# Fitting a minibinder to a Thermaceae mannosyltransferase

The surface this binder covers is mostly helical, rich in alanine and leucine, and interspersed with charged side chains. It belongs to a dolichyl-phosphate-mannose-protein mannosyltransferase from Thermaceae.

The target sequence, possibly a single domain: MDFKELVNQAREAAENALKQAEAKFNEVKANLDKDGDGVPDQLEGVMNQAKQAAEQAKAKFEELKASLDKDGDGVPDQLKSLGEQARQAAEQAKAKAEELARAAQERLGKKS

The starting binder, with 90 residues and three helices: SDALDDLEELIEALEGVKKTLDKIPGDNPIIKIIKKILKEIIKIFKNVKKKLKEITKDEEVIEAVASILIYNALKILDGAEDVLEKIANS

Computed backbone of the complex, before any changes:
């Protein structure tokens, strides 16, 4: 139970950090708009597309997870082992992304 | 730019997961869906990186965009890991 609660708390912290990064983006955009050097509409468009794709991916992963809860006994043993290797790759990529997030936060703390 | 370098490393990490999934033989529909999602995300993130390089050298803008993509990638990777964990533990 405490482990599952810690995992959920980490996911909530990541979601809050995303909201903070989005607030920072909007703050920078507003300051650039004051100087007439605003963020081009094309960049905002592709950023919105990226955010929408991430939300759609999350929703699809929840759907797939629910499907496996119903039909998981049909997974071949060979796929289970390869799935664990892929899970470990996803975990390693997630750890890398967390490292990059901390590096970005440190650079923001060093400005001026 | 350090932020552009970080974004490139993030894209490479996402590509690493897709390459590991590519090693899984057969046409399992769940694995295919995960690979398709990752392929689309990688394509979109690469497009954002290209747009950043073309239209700005303002490091504050680049850092903000890269941070947004990093945290979105965490959300995506967490979801993919959960599905793969279900597969492994079935």

All structures and outcomes here are a model's predictions, and none has been measured. Each round mutates the current lead, the best design so far. Mutated residues always belong to the binder, and the partners they touch to the target.

## Round 1

Problem: Binder Asp6 touches target Leu100 and pairs with Arg107, while binder Ile68 nestles among residues including Phe25 and Met47. What does D6E+I68M do?

Solution: The modelled interface deteriorates sharply, with no reliable placement of the binder. Flexible methionine may fit less snugly than isoleucine, but either mutation could be responsible.

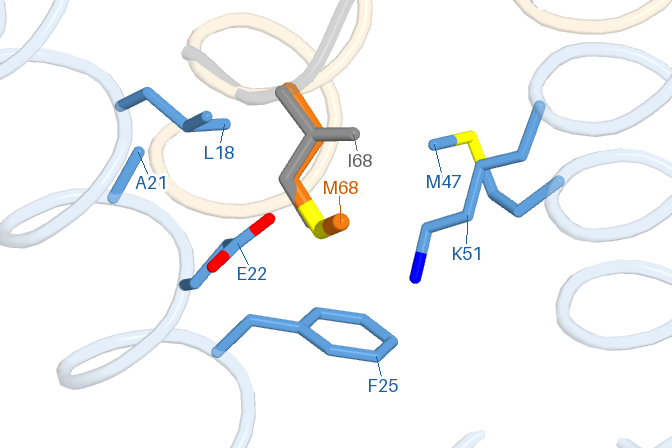
I68M near target Phe25 and Met47, with the old side chain gray, the new one orange and target residues blue. Throughout, dashed lines are the polar contacts of just the one model drawn; the discussion ignores those that don't recur across predictions.

## Round 2

Problem: Binder Leu77 rests against target Ala93 and Lys94. How does L77H fare?

Solution: Predicted binding is weaker, and the binder's position becomes uncertain. A polar ring probably suits the alanine methyl and lysine's hydrocarbon stem less well than leucine does.

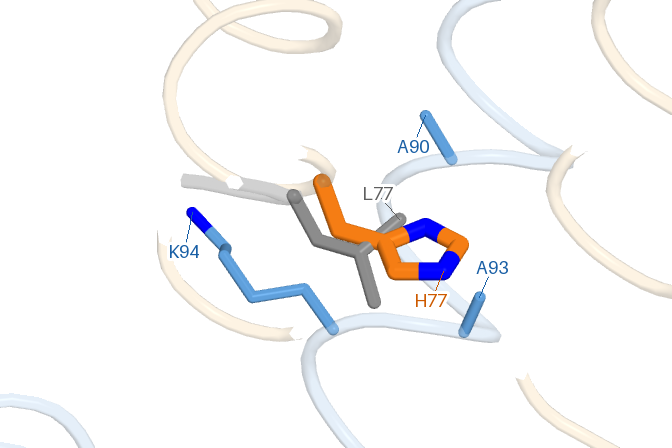
L77H beside target Ala90, Ala93 and Lys94.

## Round 3

Problem: Binder Ala88 touches target Glu84. What follows from A88W?

Solution: A large predicted loss, with no dependable docking. There is probably too little room for tryptophan's double ring.

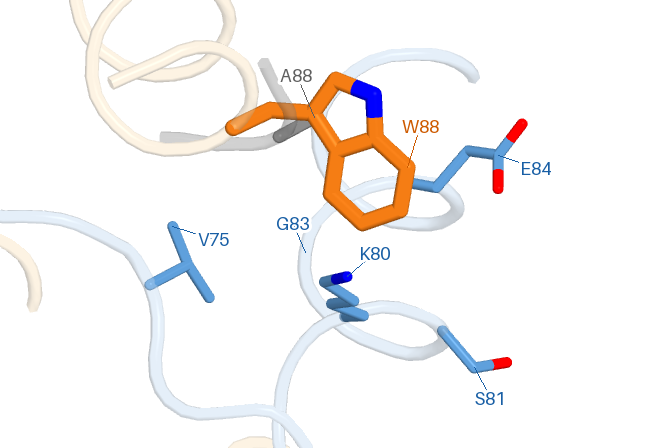
A88W near target Lys80, Gly83 and Glu84.

## Round 4

Problem: Binder Ala3 grazes target Arg107, while Val17, Pro25 and Ile44 meet Ala90, Leu82 and Ala50, respectively. What about A3W+V17W+P25M+I44V?

Solution: Predicted binding is much weaker, and no clear arrangement emerges. Tryptophan at 17 may crowd the target helix, though its effect is not isolated.

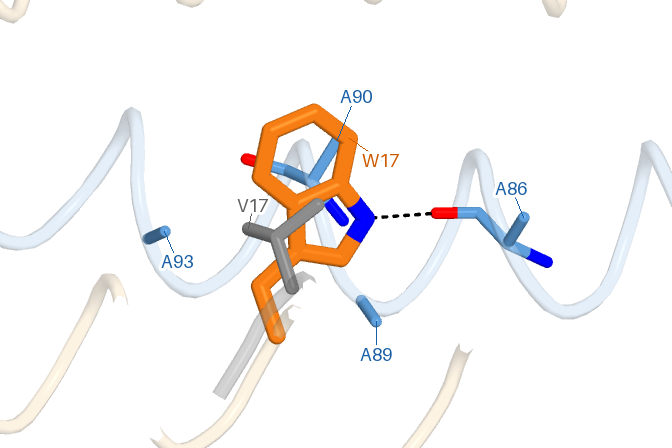
V17W facing target Ala86, Ala89, Ala90 and Ala93.

## Round 5

Problem: Binder Glu9 pairs with target Lys96, Ile41 touches Ala53, and Leu84 meets Ala86 and Arg87. Does E9Y+I41G+L84K help or hurt?

Solution: It is predicted to impair binding severely, leaving the complex uncertain. Plausible causes include a lost charge pair, a helix loosened by glycine, and lysine placed beside arginine.

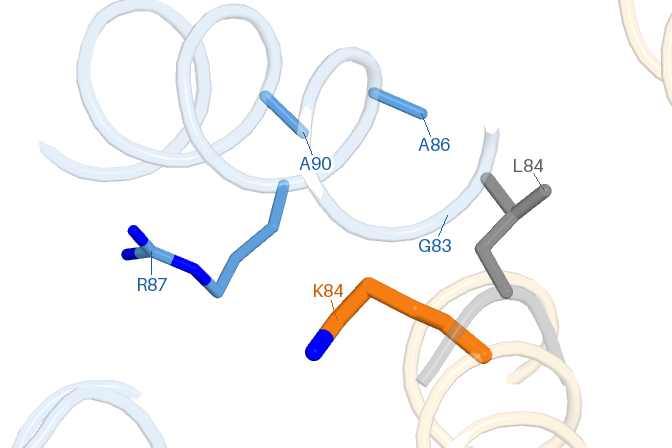
L84K beside target Ala86 and Arg87.

## Round 6

Problem: Binder Leu77 touches target Ala93 and Lys94, Ala80 meets Phe61, and Lys86 pairs with Asp69. What comes of L77P+A80P+K86R?

Solution: The modelled interface deteriorates greatly, and its contacts cannot be trusted. Proline lacks the backbone hydrogen a helix needs, so two probably distort the binder's third helix.

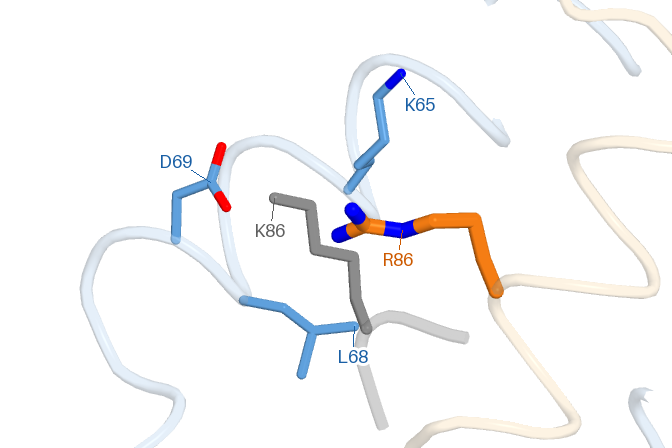
K86R, laid onto the earlier design's pose, near target Lys65, Leu68 and Asp69.

## Round 7

Problem: Binder Asp2 touches target Arg107, and Asn28 touches Leu79. Leu74 meets Lys94, Ala97 and Glu98, while Leu84 meets Ala86 and Arg87. How does D2N+N28H+L74I+L84A fare?

Solution: Predicted binding is stronger, making this the current lead. Asn2 only grazes its partner, the other three keep theirs, and binder Ile87 gains target Gly83. Alanine at 84 may let the helices settle closer, but no single mutation can take the credit.

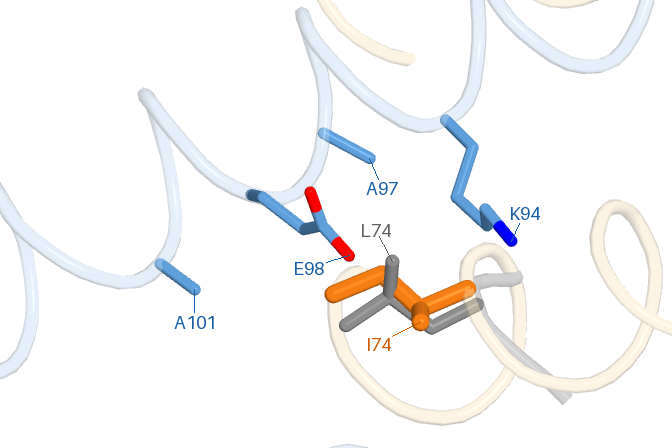
L74I among target Lys94, Ala97 and Glu98.

## Round 8

Problem: Binder Ile31 touches target Leu79, Glu60 brushes Lys24 and Val28, and Ile76 meets Ala54. What does I31V+E60W+I76L bring?

Solution: A predicted loss. Trp60 lies against target Lys24 and Lys111, and Leu76 keeps Ala54, but Val31 hardly reaches Leu79. Thinner hydrophobic packing may outweigh the added contacts.

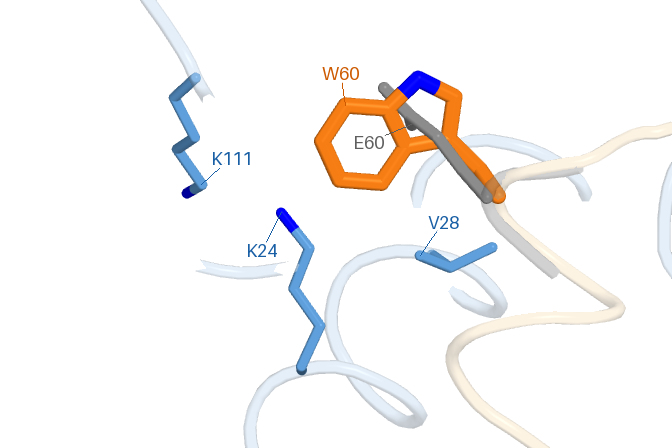
E60W near target Lys24, Val28 and Lys111.

## Round 9

Problem: Binder Ile30 touches target Leu68, Val48 meets Val46, Leu69 skims Met47 and Ala50, and Lys86 pairs with Asp69. What happens with I30R+V48T+L69N+K86E?

Solution: Predicted binding is far weaker, with no reliable placement. Three hydrophobic side chains turn polar and an acid replaces an aspartate's positive partner; any of these could contribute.

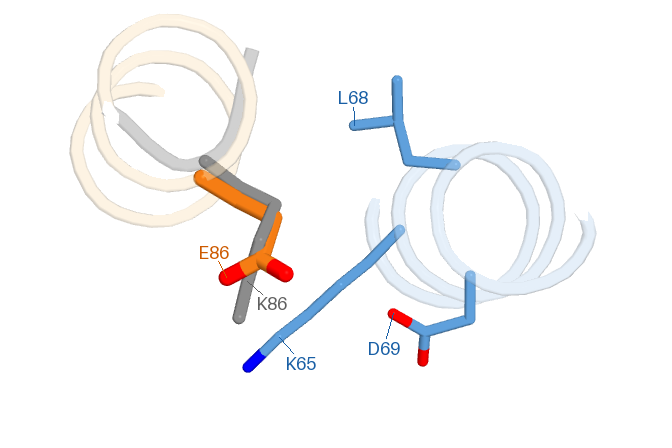
K86E beside target Lys65, Leu68 and Asp69.

## Round 10

Problem: Binder Ile55 touches target Val39, Gln42 and Leu43, while Thr56 has no lasting partner. Glu81 pairs with Arg87 and Lys94 but sits near Glu91. What about I55L+T56V+E81M?

Solution: The modelled interface improves, and all three mutations carry forward. Leu55 meets target Pro40, Val56 brushes Pro40 and Leu43, and Met81 lies along Ala90, Glu91 and Lys94. Nonpolar packing and relief from repulsion may repay the lost salt bridges.

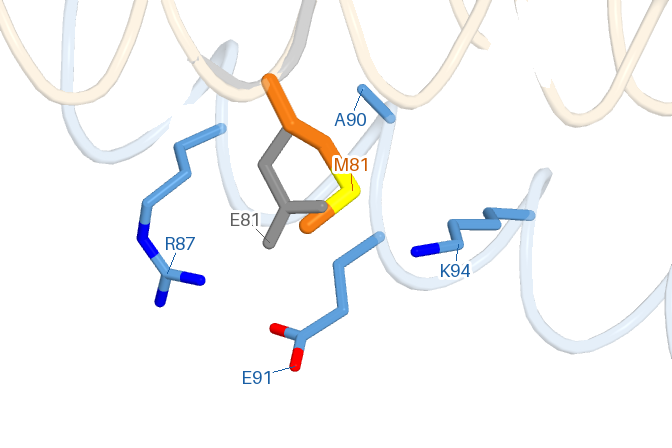
E81M among target Arg87, Ala90, Glu91 and Lys94.

## Round 11

Problem: Binder Ala80 faces target Phe61. What is the effect of A80I?

Solution: This mutation alone is predicted to improve binding and joins the current lead. Ile80 touches both Phe61 and Ala90 of the target, probably filling a hydrophobic gap that alanine leaves open.

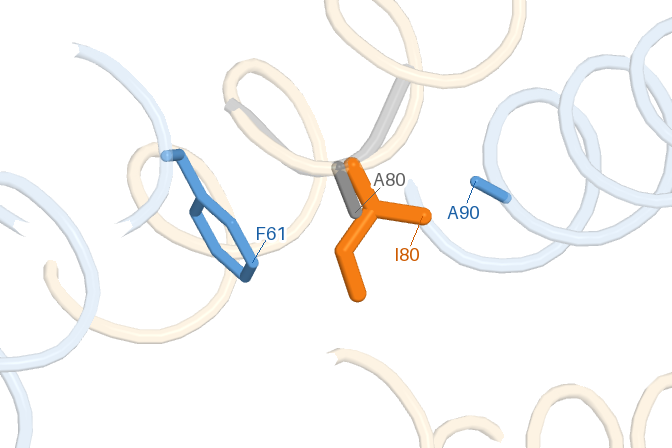
A80I with target Phe61 and Ala90.

## Round 12

Problem: Binder Ile30 touches target Leu64 and Leu68, and Ala84 meets Ala86 and Arg87. Lys75 pairs with Glu15, and Asp82 with Arg11 and Lys65. How does I30V+K75L+D82E+A84T fare?

Solution: The predicted loss is large, and the docking uncertain. Leucine cannot keep the Glu15 salt bridge, and branched threonine may fit poorly at 84, though neither explanation is tested alone.

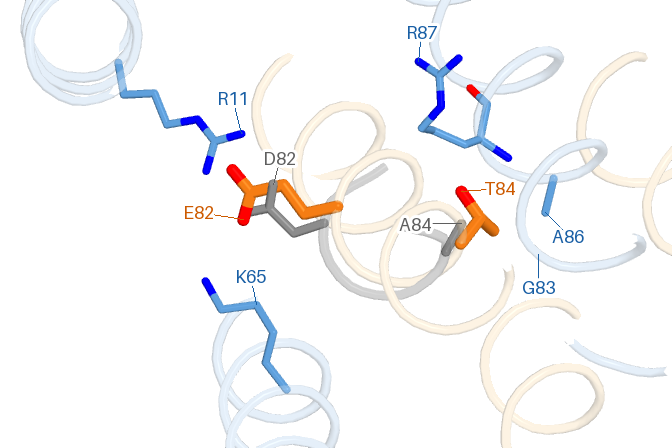
A84T and D82E, laid onto the earlier design's pose, near target Arg11, Lys65, Ala86 and Arg87.

## Round 13

Problem: Binder Leu10 rests on target Ala97 and Leu100, and Ala64 on Phe25. What follows from L10F+A64D?

Solution: The modelled interface deteriorates badly, leaving no trustworthy geometry. Burying aspartate against an aromatic ring is probably costly, and the larger residue at 10 may add crowding.

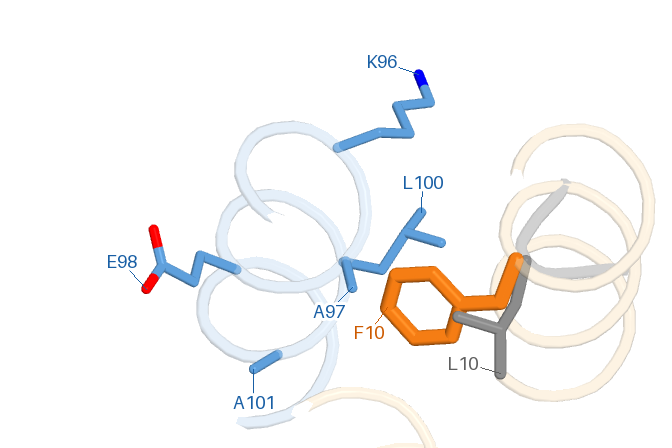
L10F, laid onto the earlier design's pose, near target Ala97 and Leu100.

## Round 14

Problem: Binder Val61 lightly touches target Val28, Leu32 and Leu43, while Ile76 meets Ala54. Does V61T+I76M help or hurt?

Solution: Predicted binding is much weaker. Thr61 still makes only glancing contacts, Met76 shifts to target Ala57 and Phe61, and binder Asp82 loses its bridge to Lys65. Packing may be disturbed, but these contacts hardly explain so large a loss.

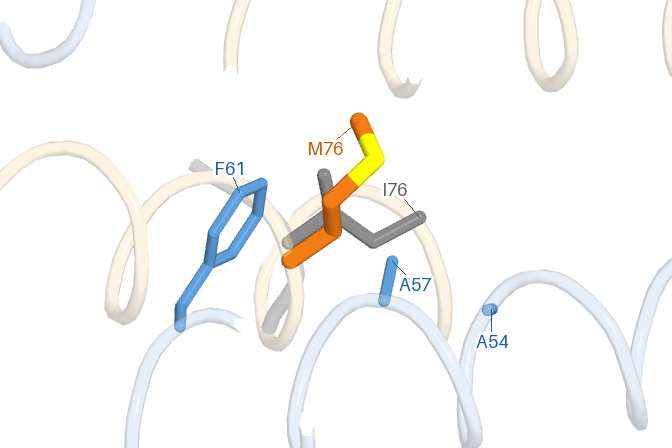
I76M near target Ala54, Ala57 and Phe61.

## Round 15

Problem: Binder Lys51 hydrogen-bonds to target Gln42 and touches Leu43, while Asn72 meets Leu18 and Ala54. What does K51V+N72K do?

Solution: It brings a predicted gain and becomes the current lead. Val51 sits against target Gln42, Leu43 and Val46, while Lys72 keeps Leu18 and forms a salt bridge with Glu22. The hydrophobic match, the charge pair or both may be responsible.

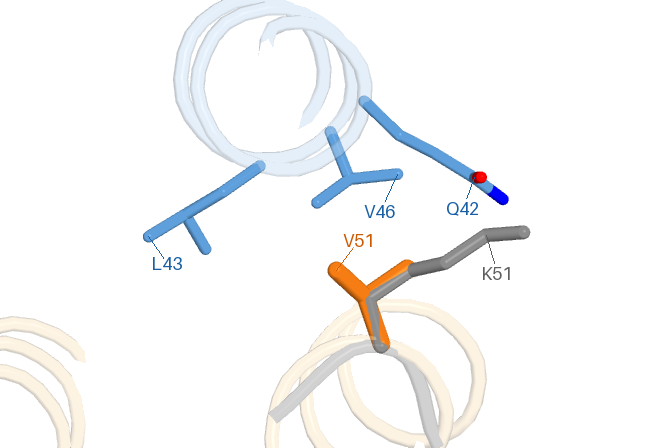
K51V beside target Gln42, Leu43 and Val46.

## Round 16

Problem: Binder Ile24 touches target Leu82, Ile44 meets Gln49 and Ala50, Val48 meets Val46, and Lys75 pairs with Glu15. What comes of I24L+I44Y+V48T+K75Y?

Solution: The set is predicted to impair binding greatly. Leu24 adds target Gln85, Tyr44 adds Ala53 and Thr48 keeps Val46, but Tyr75 loses the salt bridge. That loss, or a hydroxyl against Val46, may outweigh the wider coverage.

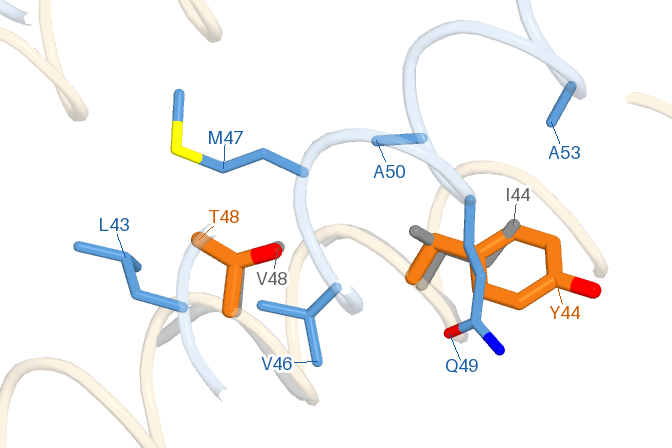
I44Y and V48T near target Val46, Gln49, Ala50 and Ala53.

## Round 17

Problem: Binder Thr20 touches target Ala89, and Asp58 grazes Val28 and Leu32. What about T20V+D58S?

Solution: Predicted binding is essentially unchanged, so the current lead stays. Val20 keeps Ala89 and Ser58 has no lasting partner, suggesting that neither the original hydroxyl nor the charge contributes much.

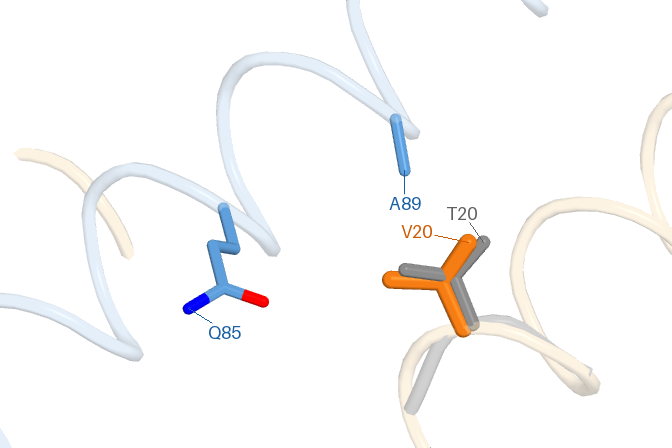
T20V beside target Gln85 and Ala89.

## What this target wants

The best design comes from round 15 and carries D2N+N28H+K51V+I55L+T56V+N72K+L74I+A80I+E81M+L84A. Its interface is modelled with confidence, and predicted binding is much stronger than at the start.

Its sequence: SNALDDLEELIEALEGVKKTLDKIPGDHPIIKIIKKILKEIIKIFKNVKKVLKELVKDEEVIEAVASILIYKAIKILDGIMDVAEKIANS

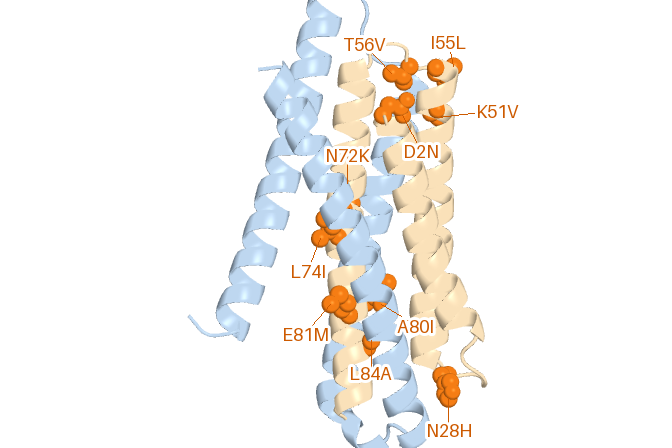
The final complex, with the target pale blue, the binder pale orange and side chains that differ from the start as orange spheres.

The predictions favor a hydrophobic face along the binder's third helix: Ile68, Ile74, Ile76, Leu77, Ile80 and Met81, with small alanines at 64, 84 and 88. Single mutations support Leu77, Ile80 and Ala88; the rest are inferred from combinations. Aliphatic residues on the other helices, including Leu10, Val17, Ile31, Val48 and Val51, extend that face.

Around it, they favor complementary charges: binder Lys72, Lys75 and Lys86 opposite target Glu22, Glu15 and Asp69, and binder Asp78 and Asp82 near target Arg11. They argue against bulky rings where small residues already fit, polar groups on hydrophobic patches, and proline or glycine within the contacting helices.